Nanobody binder against the Tritonibacter multivorans carrier domain: substitution log

The target is the carrier domain-containing protein from Tritonibacter multivorans, possibly one domain of a longer chain. Carrier domains are small helical proteins that ferry intermediates on a cofactor arm attached to a conserved serine.

Target sequence: MVTTSLAETAVYEILTEFAEEWGLDDLELTGSTTLKCDMGFESTDIMQLFLGLQEAFPSVKIPFQNLIMTDGKFVEDVTVQEVIAFVNREIAGSFSPA

The binder is a nanobody of 120 residues, numbered sequentially along the chain rather than by an antibody scheme.

Starting design: QVQLQESGGGSVQAGGSLRLSCVASGSLLIIERADWYRQAPGKQRELVAGIDFFGKTNYGDFVKGRFTISRDNAKNTVYLQMDSLKPEDTAVYYCAAEIVRYGGGLEYYWGHGTQVTVSS

This is the structural model for those sequences.
């Protein structure tokens, strides 16, 4: 049975809304899709994605700068799968059953 | 509403150090860019330092390596480390920031200022 994580669901929901709003109906969103090159994200769009994810997981303070900076250097681009994996690690590491 | 609050000002002897903080209050916001300005009595307000979301910095010419701007995105806080302070650094220091709120556009905010006094 295929299981979709909470992070995967949230990321795809937000990115689908961007794609719809920008008229990218022909774009196939997959784990290999890149934010800047394939989807045309600018810095403020990346910030809106981060804010949407932070809103989706309000009990976890997600350190999004760690996704876009590695060893003190800014990464050129990120894939959808990289965003999902990062969010999964951060919410799993902070998970505290109520 | 978003508010910027400076802290860390005060009195210090020449050659001393101070660390200023600027906290953006609110949830679901990102500081896209922040600047420190200063204004001494009778002088024009001048840029001290700036930093963008990705950590790129710039400094006013008078800083000459004595001050360092930094940020902590998890706390929505921007810092100004001020070393080798001189009496001419005496001024009110203001935080200003361009802030993205979730679902909103980029807006510019000013803090209320914090006094820095350097005595000889």
């Amino acid at each position: 049975m295929v299981t979709t994580s909470l992070a995967e669901t949230a990321v795809y929901e937000i990115l689908t809304e961007f794609a719809e709003e920008w008229g990218l109906d022909d774009l196939e969103l997959t784990g290999s899709t890149t934010l800047k090159c394939d989807m045309g994200f600018e810095s403020t769009d990346i910030m809106q994605l981060f804010l949407g994810l932070q809103e989706a997981f309000p009990s976890v303070k997600i350190p999004f700068q760690n996704l876009i900076m590695t060893d003190g250097k800014f990464v050129e681009d990120v894939t959808v799968q990289e965003v999902i994996a990062f969010v999964n690690r951060e919410i799993a590491g902070s998970f505290s059953p109520a | 509403q978003v508010q910027l609050q400076e802290s860390g000002g005060g009195s210090v002897q020449a050659g001393g150090s101070l660390r200023l903080s600027c906290v953006a209050s609110g949830s679901l916001l990102i500081i896209e860019r922040a600047d420190w300005y200063r204004q001494a009595p009778g002088k024009q307000r001048e840029l001290v330092a700036g930093i963008d979301f990705f950590g790129k910095t710039n400094y006013g010419d008078f800083v000459k390596g004595r001050f360092t701007i930094s940020r902590d995105n998890a706390k929505n806080t921007v810092y100004l480390q001020m070393d080798s302070l001189k009496p001419e650094d005496t001024a009110v220091y203001y935080c200003a920031a361009e802030i993205v709120r979730y679902g909103g556009g980029l807006e510019y905010y000013w803090g209320h200022g914090t006094q820095v006094t350097v005595s000889s």

Everything here, poses and outcomes alike, comes from computer prediction; no binding was measured. In the starting model, the binder sat on a mostly greasy helical face of the target. From CDR1, L28 lay against Q54 and E55, I30 against M47 and L51, and E32 against M47. From CDR2, F53 covered M47, F50 and I68, while F54 reached S43, I68 and F74. In CDR3, Y102 touched L51, G52 and E55, and the backbones of R101, G103 and G104 hydrogen-bonded to Q48. Each step below was compared with the template, meaning the best design so far.

The first step combined L29E in CDR1 with G103Q in CDR3. L29 had only grazed target L51, and G103 held Q48 through its backbone. L29E with G103Q: predicted to be a much worse binder. The template stayed as it was. The model gave no reliable placement for the new residues, so their contacts can't be read. One plausible factor is the negative charge of E29 beside greasy L51.

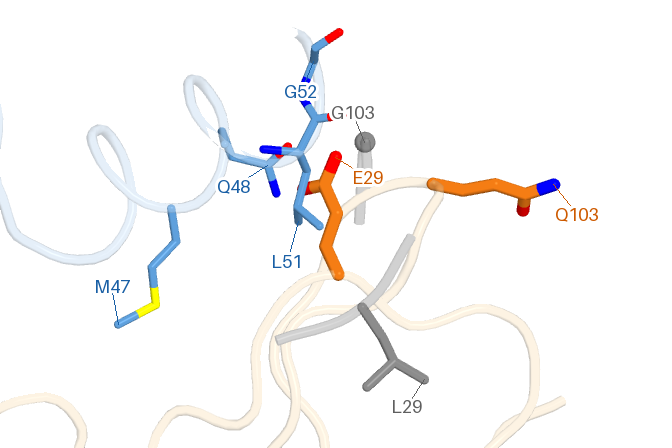
L29E and G103Q laid onto the earlier design's pose, near target M47, Q48, L51 and G52; old side chains gray, new ones orange, target residues blue. Only one of the repeated predictions is pictured each time, with dashes for its possible hydrogen bonds; only those that persist from model to model count as bonds in the text.

The next step made L28W, L29Y and F54W together. L28 had rested on Q54 and E55, L29 had grazed L51, and F54 had covered S43, I68 and F74. The sequence containing L28W, L29Y and F54W was predicted to bind the target more loosely, and the template was kept. Again the new contacts were too uncertain to interpret. All three side chains grew, so crowding is a possible cause.

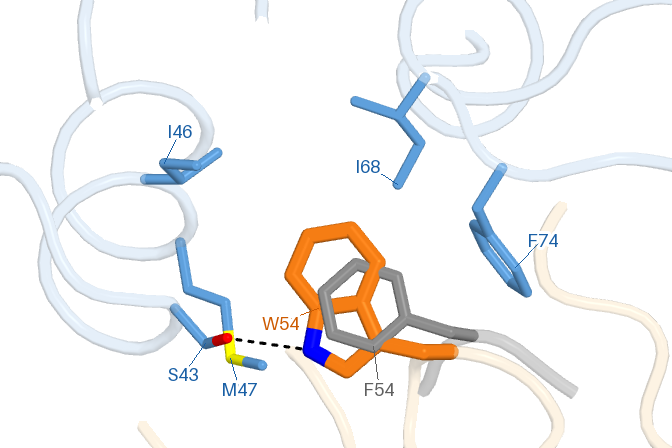
F54W beside target S43, I46, M47, I68 and F74.

Another step brought L28F, F53I and Y102W. L28 had touched Q54 and E55, F53 had covered M47, F50 and I68, and Y102 had met L51, G52 and E55. Together, L28F, F53I and Y102W likely disfavor complex formation strongly, according to the prediction. The template was unchanged. No dependable pose emerged, and the three effects can't be separated; a changed fit from the altered side-chain sizes is only a guess.

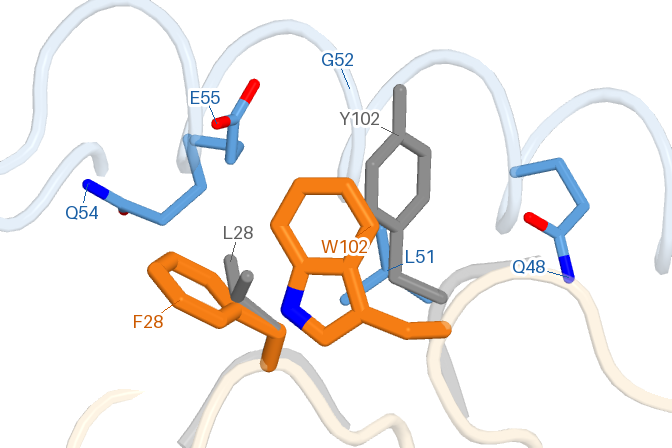
L28F and Y102W laid onto the earlier design's pose, near target Q48, L51, G52, Q54 and E55.

F53Y and Y102V were then tried on the same template, at the same CDR2 and CDR3 contacts just described. Following F53Y and Y102V, the modelled binder–target complex showed about unchanged binding, and neither substitution was carried forward. Y53 kept M47, F50 and I68 and added a backbone hydrogen bond to Q65. V102 kept only L51, though neighboring V100 now touched L51 too. The gains and losses may simply have offset each other, since valine is much smaller than tyrosine.

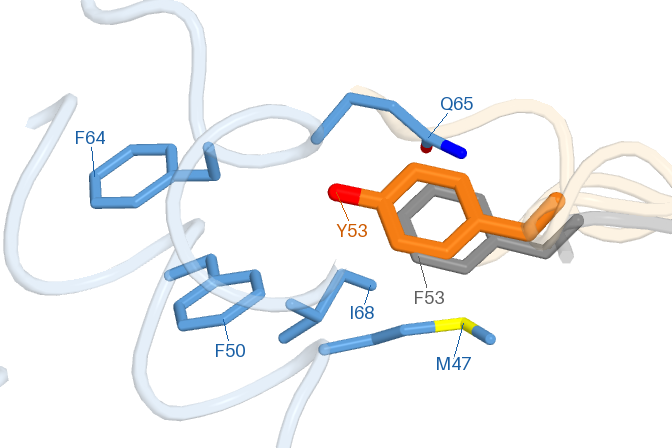
F53Y beside target M47, F50, F64, Q65 and I68.

In CDR3, G103R and G105P came next. G103 offered Q48 its backbone, and G105 had no steady contact with the target. G103R and G105P on the target: probable improvement, by prediction, and both entered the template. R103 kept the backbone bond to Q48 and formed a salt bridge with E17; P105 still touched nothing. The likely help is arginine's positive charge meeting an acidic residue, though G105P wasn't tested apart.

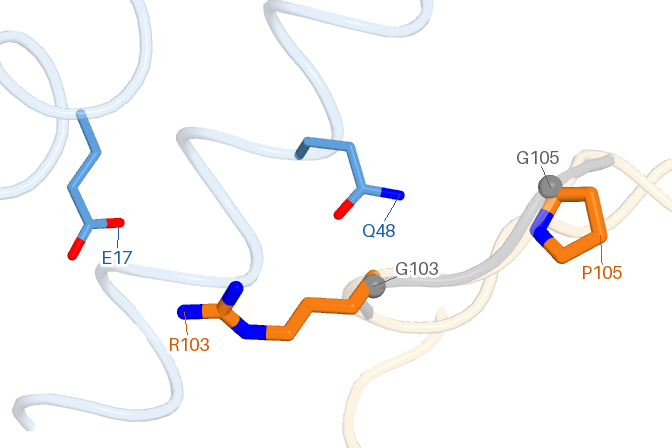
G103R and G105P near target E17 and Q48.

The following step paired F53W with Y102F and R103F. F53 covered M47, F50 and I68; Y102 touched L51, G52 and E55 and now also hydrogen-bonded to E55; R103 held E17 and Q48. F53W, Y102F and R103F: a much worse binder, as predicted. The template stood. The new contacts weren't resolved. Phenylalanine has neither arginine's charge nor tyrosine's hydroxyl, so lost polar contacts with E17 and E55 may have contributed.

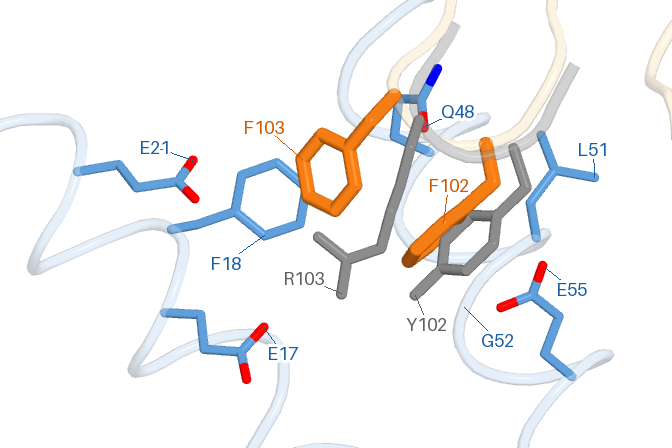
Y102F and R103F near target E17, F18, E21, Q48, L51, G52 and E55.

L28N and R103S were tried together. L28 leaned on Q54 and E55, while R103 made its salt bridge to E17 and its backbone bond to Q48. The sequence containing L28N and R103S was predicted to bind the target more loosely, so the template was kept. N28 hydrogen-bonded to E55 but no longer covered Q54. S103 kept only the Q48 bond, and K56 picked up F74. Serine carries no charge, which probably explains the missing salt bridge.

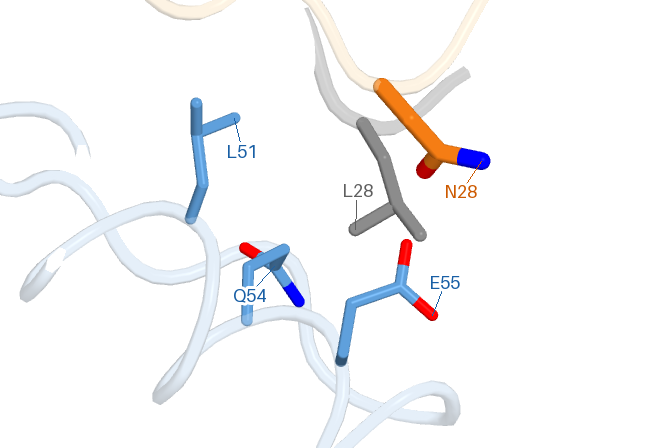
L28N near target L51, Q54 and E55.

A further step placed I30R in CDR1 with F54Y and G55D in CDR2. I30 nestled against M47 and L51, F54 against I68 and F74, and G55 brushed F74. I30R, F54Y and G55D likely disfavor complex formation strongly, the model suggests, and none was kept. Their new contacts stayed unclear. Burying arginine's charge among M47 and L51 is one likely cost, though the step doesn't isolate it.

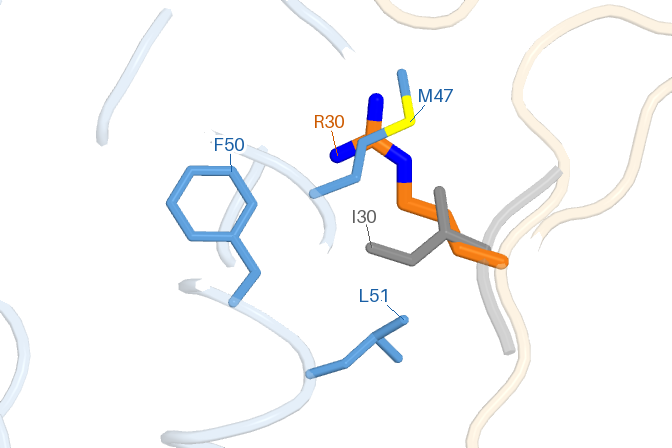
I30R laid onto the earlier design's pose, near target M47, F50 and L51.

I30M, E32D and Y102I were combined next. I30 touched M47 and L51, E32 touched M47, and Y102 met L51, G52 and E55, with a hydrogen bond to E55. Following I30M, E32D and Y102I, the binder–target complex showed improved predicted binding, and all three joined the template. M30 also reached F50, D32 kept M47, and I102 kept L51 and E55 but lost G52 and the hydrogen bond. F54 gained K36 and I46, and R103 moved its salt bridge from E17 to E55. Methionine's long, flexible, greasy side chain may suit this pocket, but credit can't be divided.

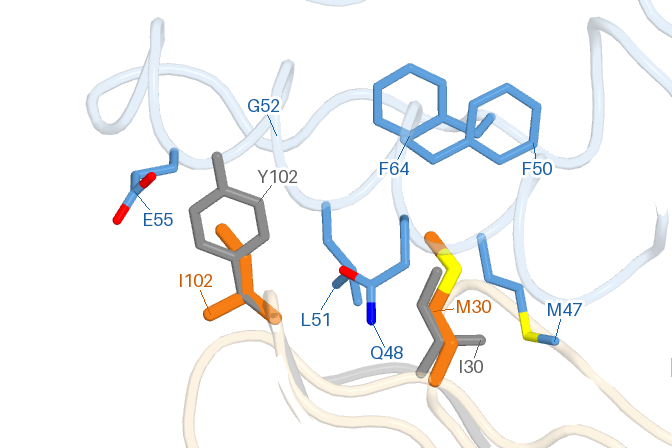
I30M and Y102I near target M47, Q48, F50, L51, G52, E55 and F64.

G55A, G104L and L106P were the next set. G55 had no steady contact, G104 gave Q48 a backbone hydrogen bond, and L106 rested on T44. G55A, G104L and L106P on the target: probable improvement in the prediction, and all three were carried forward. A55 still touched nothing, L104 kept the Q48 bond, and P106 kept T44. V100 gained T44, while F54 lost K36. The contacts explain little; proline does restrict a backbone, so a steadier CDR3 is possible.

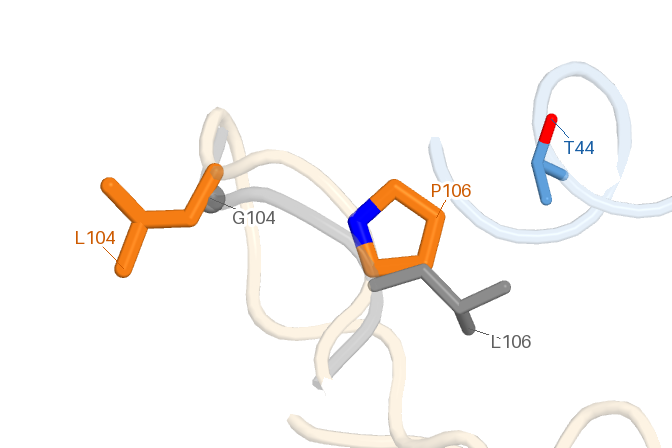
G104L and L106P near target T44.

L28V was then joined with F54W. L28 covered Q54 and E55, and F54 now lay on S43 and F74. L28V with F54W: a much worse binder, by prediction. The template remained. The model left the new contacts unsettled. Valine is smaller than leucine and tryptophan larger than phenylalanine, so poorer fit at either place could be involved.

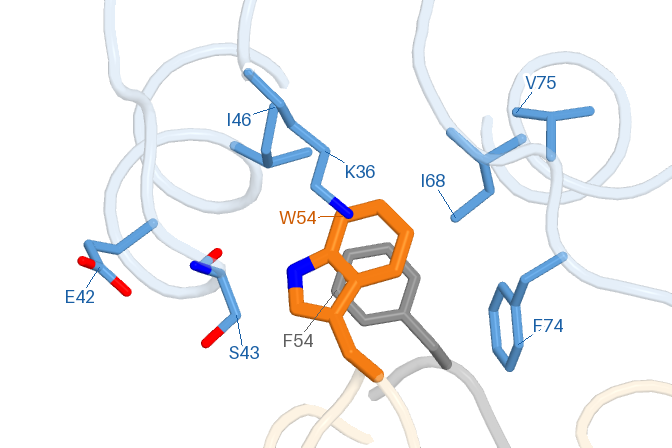
F54W near target K36, E42, S43, I46, I68, F74 and V75.

The next pair was M30L and R103Q. M30 touched M47, F50 and L51; R103 combined its backbone bond to Q48 with the salt bridge to E55. The sequence containing M30L and R103Q was predicted to bind the target more loosely, and the template was retained. L30 kept all three contacts, but Q103 kept only Q48. D32 lost a hydrogen bond to S43, F53 lost S43, and V100 lost T44, while F54 gained I68. Glutamine is uncharged, so it can't replace arginine's salt bridge, a likely part of the loss.

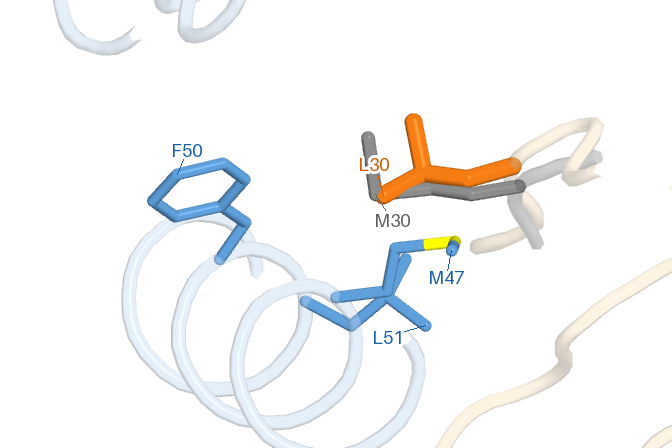
M30L near target M47, F50 and L51.

K56I, R103G and P106L followed. K56 had no steady contact, R103 held Q48 and E55, and P106 rested on T44. K56I, R103G and P106L likely disfavor complex formation strongly, as computed, and the template was unchanged. I56 still touched nothing, G103 kept only the Q48 bond, and L106 kept T44. V100 lost T44, and L104 lost its backbone bond to Q48. Glycine has no charged side chain to meet E55, probably one cost among several.

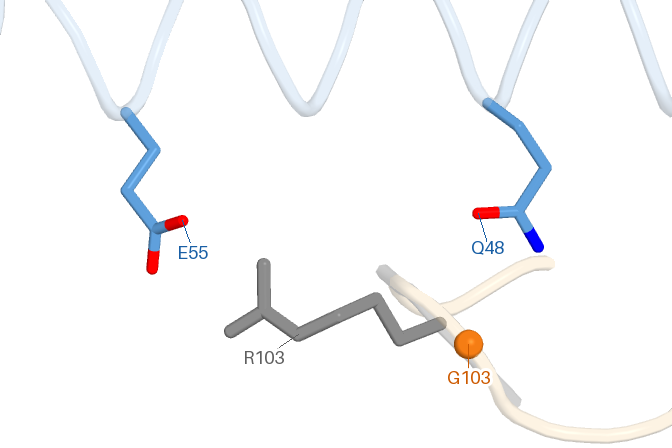
R103G near target Q48 and E55.

F53W, F54L and I102V were tested together. F53 covered S43, M47 and I68, F54 covered S43 and F74, and I102 touched L51 and E55. Following F53W, F54L and I102V, the binder–target complex showed impaired predicted binding, so none was kept. W53 added I46, L54 exchanged S43 for I68, and V102 lost E55. L28 and V100 gained L51, and A55 gained F74. With so many contacts gained, the contacts don't account for the result.

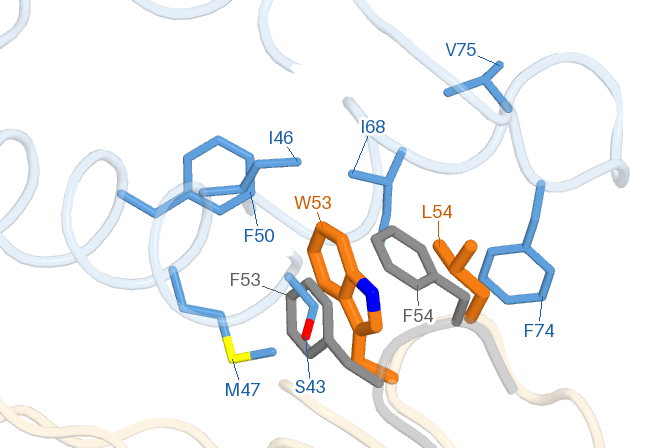
F53W and F54L near target S43, I46, M47, F50, I68, F74 and V75.

R101L and R103T came next. R101 gave Q48 a backbone hydrogen bond, and R103 gave it another besides its salt bridge to E55. R101L and R103T on the target: probable impairment, predicted to be large. The template was kept. L101 retained its Q48 bond, but T103 had no steady contact at all. L28 gained L51 and F54 gained I68. Uncharged threonine can't form the salt bridge, which likely mattered.

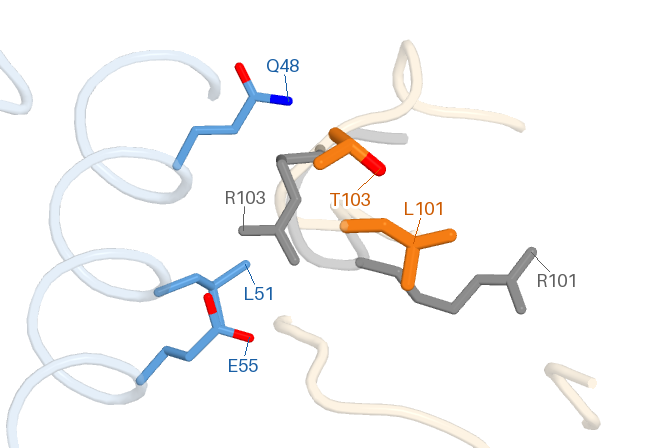
R101L and R103T near target Q48, L51 and E55.

Another step joined L28F, F54Y and R103S. L28 rested on Q54 and E55, F54 on S43 and F74, and R103 held Q48 and E55. L28F, F54Y and R103S: a much worse binder, according to the model. The template stood. F28 kept both contacts; Y54 kept F74, lost S43, and gained contact and a hydrogen bond with K36. S103 kept only Q48. The lost charge at 103 is again a reasonable suspect.

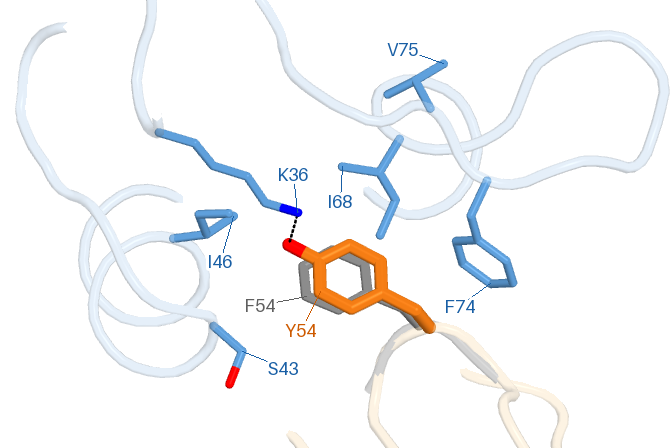
F54Y near target K36, S43, I46, I68, F74 and V75.

L29D, V100I and L104A were also tried. L29 grazed L51, V100 touched T44, M47 and Q48, and L104 bonded to Q48 through its backbone. The sequence containing L29D, V100I and L104A was predicted to bind the target much more loosely, so it was set aside. D29 lost L51, I100 lost T44, and A104 kept its Q48 bond. L28 and I102 both lost E55, and P106 lost T44. A charge at 29 sits poorly beside greasy L51, a likely contributor.

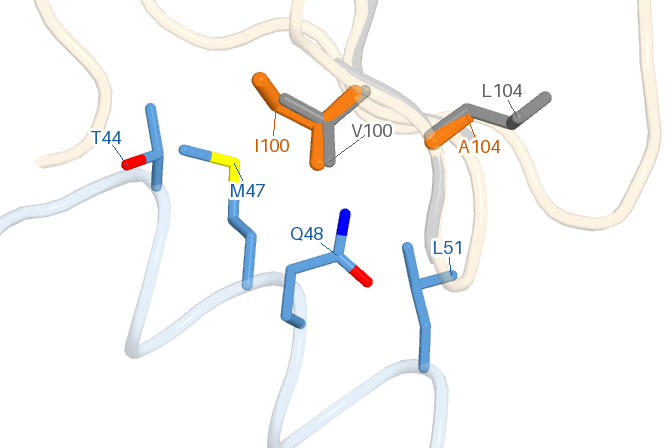
V100I and L104A near target T44, M47, Q48 and L51.

The best design therefore carried I30M, E32D, G55A, Y102I, G103R, G104L, G105P and L106P. It was predicted to bind far better than the start, with moderate confidence in its modelled interface.

Best design: QVQLQESGGGSVQAGGSLRLSCVASGSLLMIDRADWYRQAPGKQRELVAGIDFFAKTNYGDFVKGRFTISRDNAKNTVYLQMDSLKPEDTAVYYCAAEIVRIRLPPEYYWGHGTQVTVSS

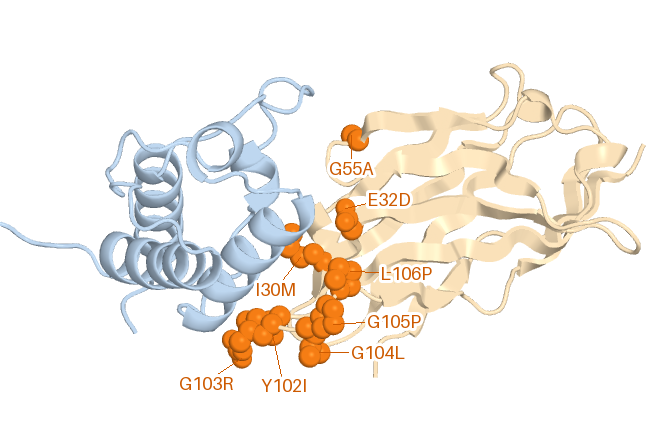
The whole complex, target pale blue and binder pale orange, with side chains that differ from the start as orange spheres.

The predictions favor a binder that keeps a greasy surface over M47, F50, L51 and I68, edged with a few well-placed charges. Position 30 wants an uncharged, greasy side chain; methionine was in the best design, and arginine appeared in a set that did much worse. Positions 53 and 54 are best left as phenylalanine: tyrosine at 53 was roughly neutral alongside Y102V, while every set that changed 54 did worse. L28 is also worth keeping, since none of its replacements appeared in a better design. At 102, isoleucine served well against L51 and E55. At 103, arginine is favored for its charge toward E17 or E55; every set that replaced it lost ground. The CDR3 backbone should keep its hydrogen bonds to Q48, and D32 can add one to S43. Acidic residues at 29 are best avoided. Most of these substitutions were tested in groups, so each lesson is a lean, not a proof.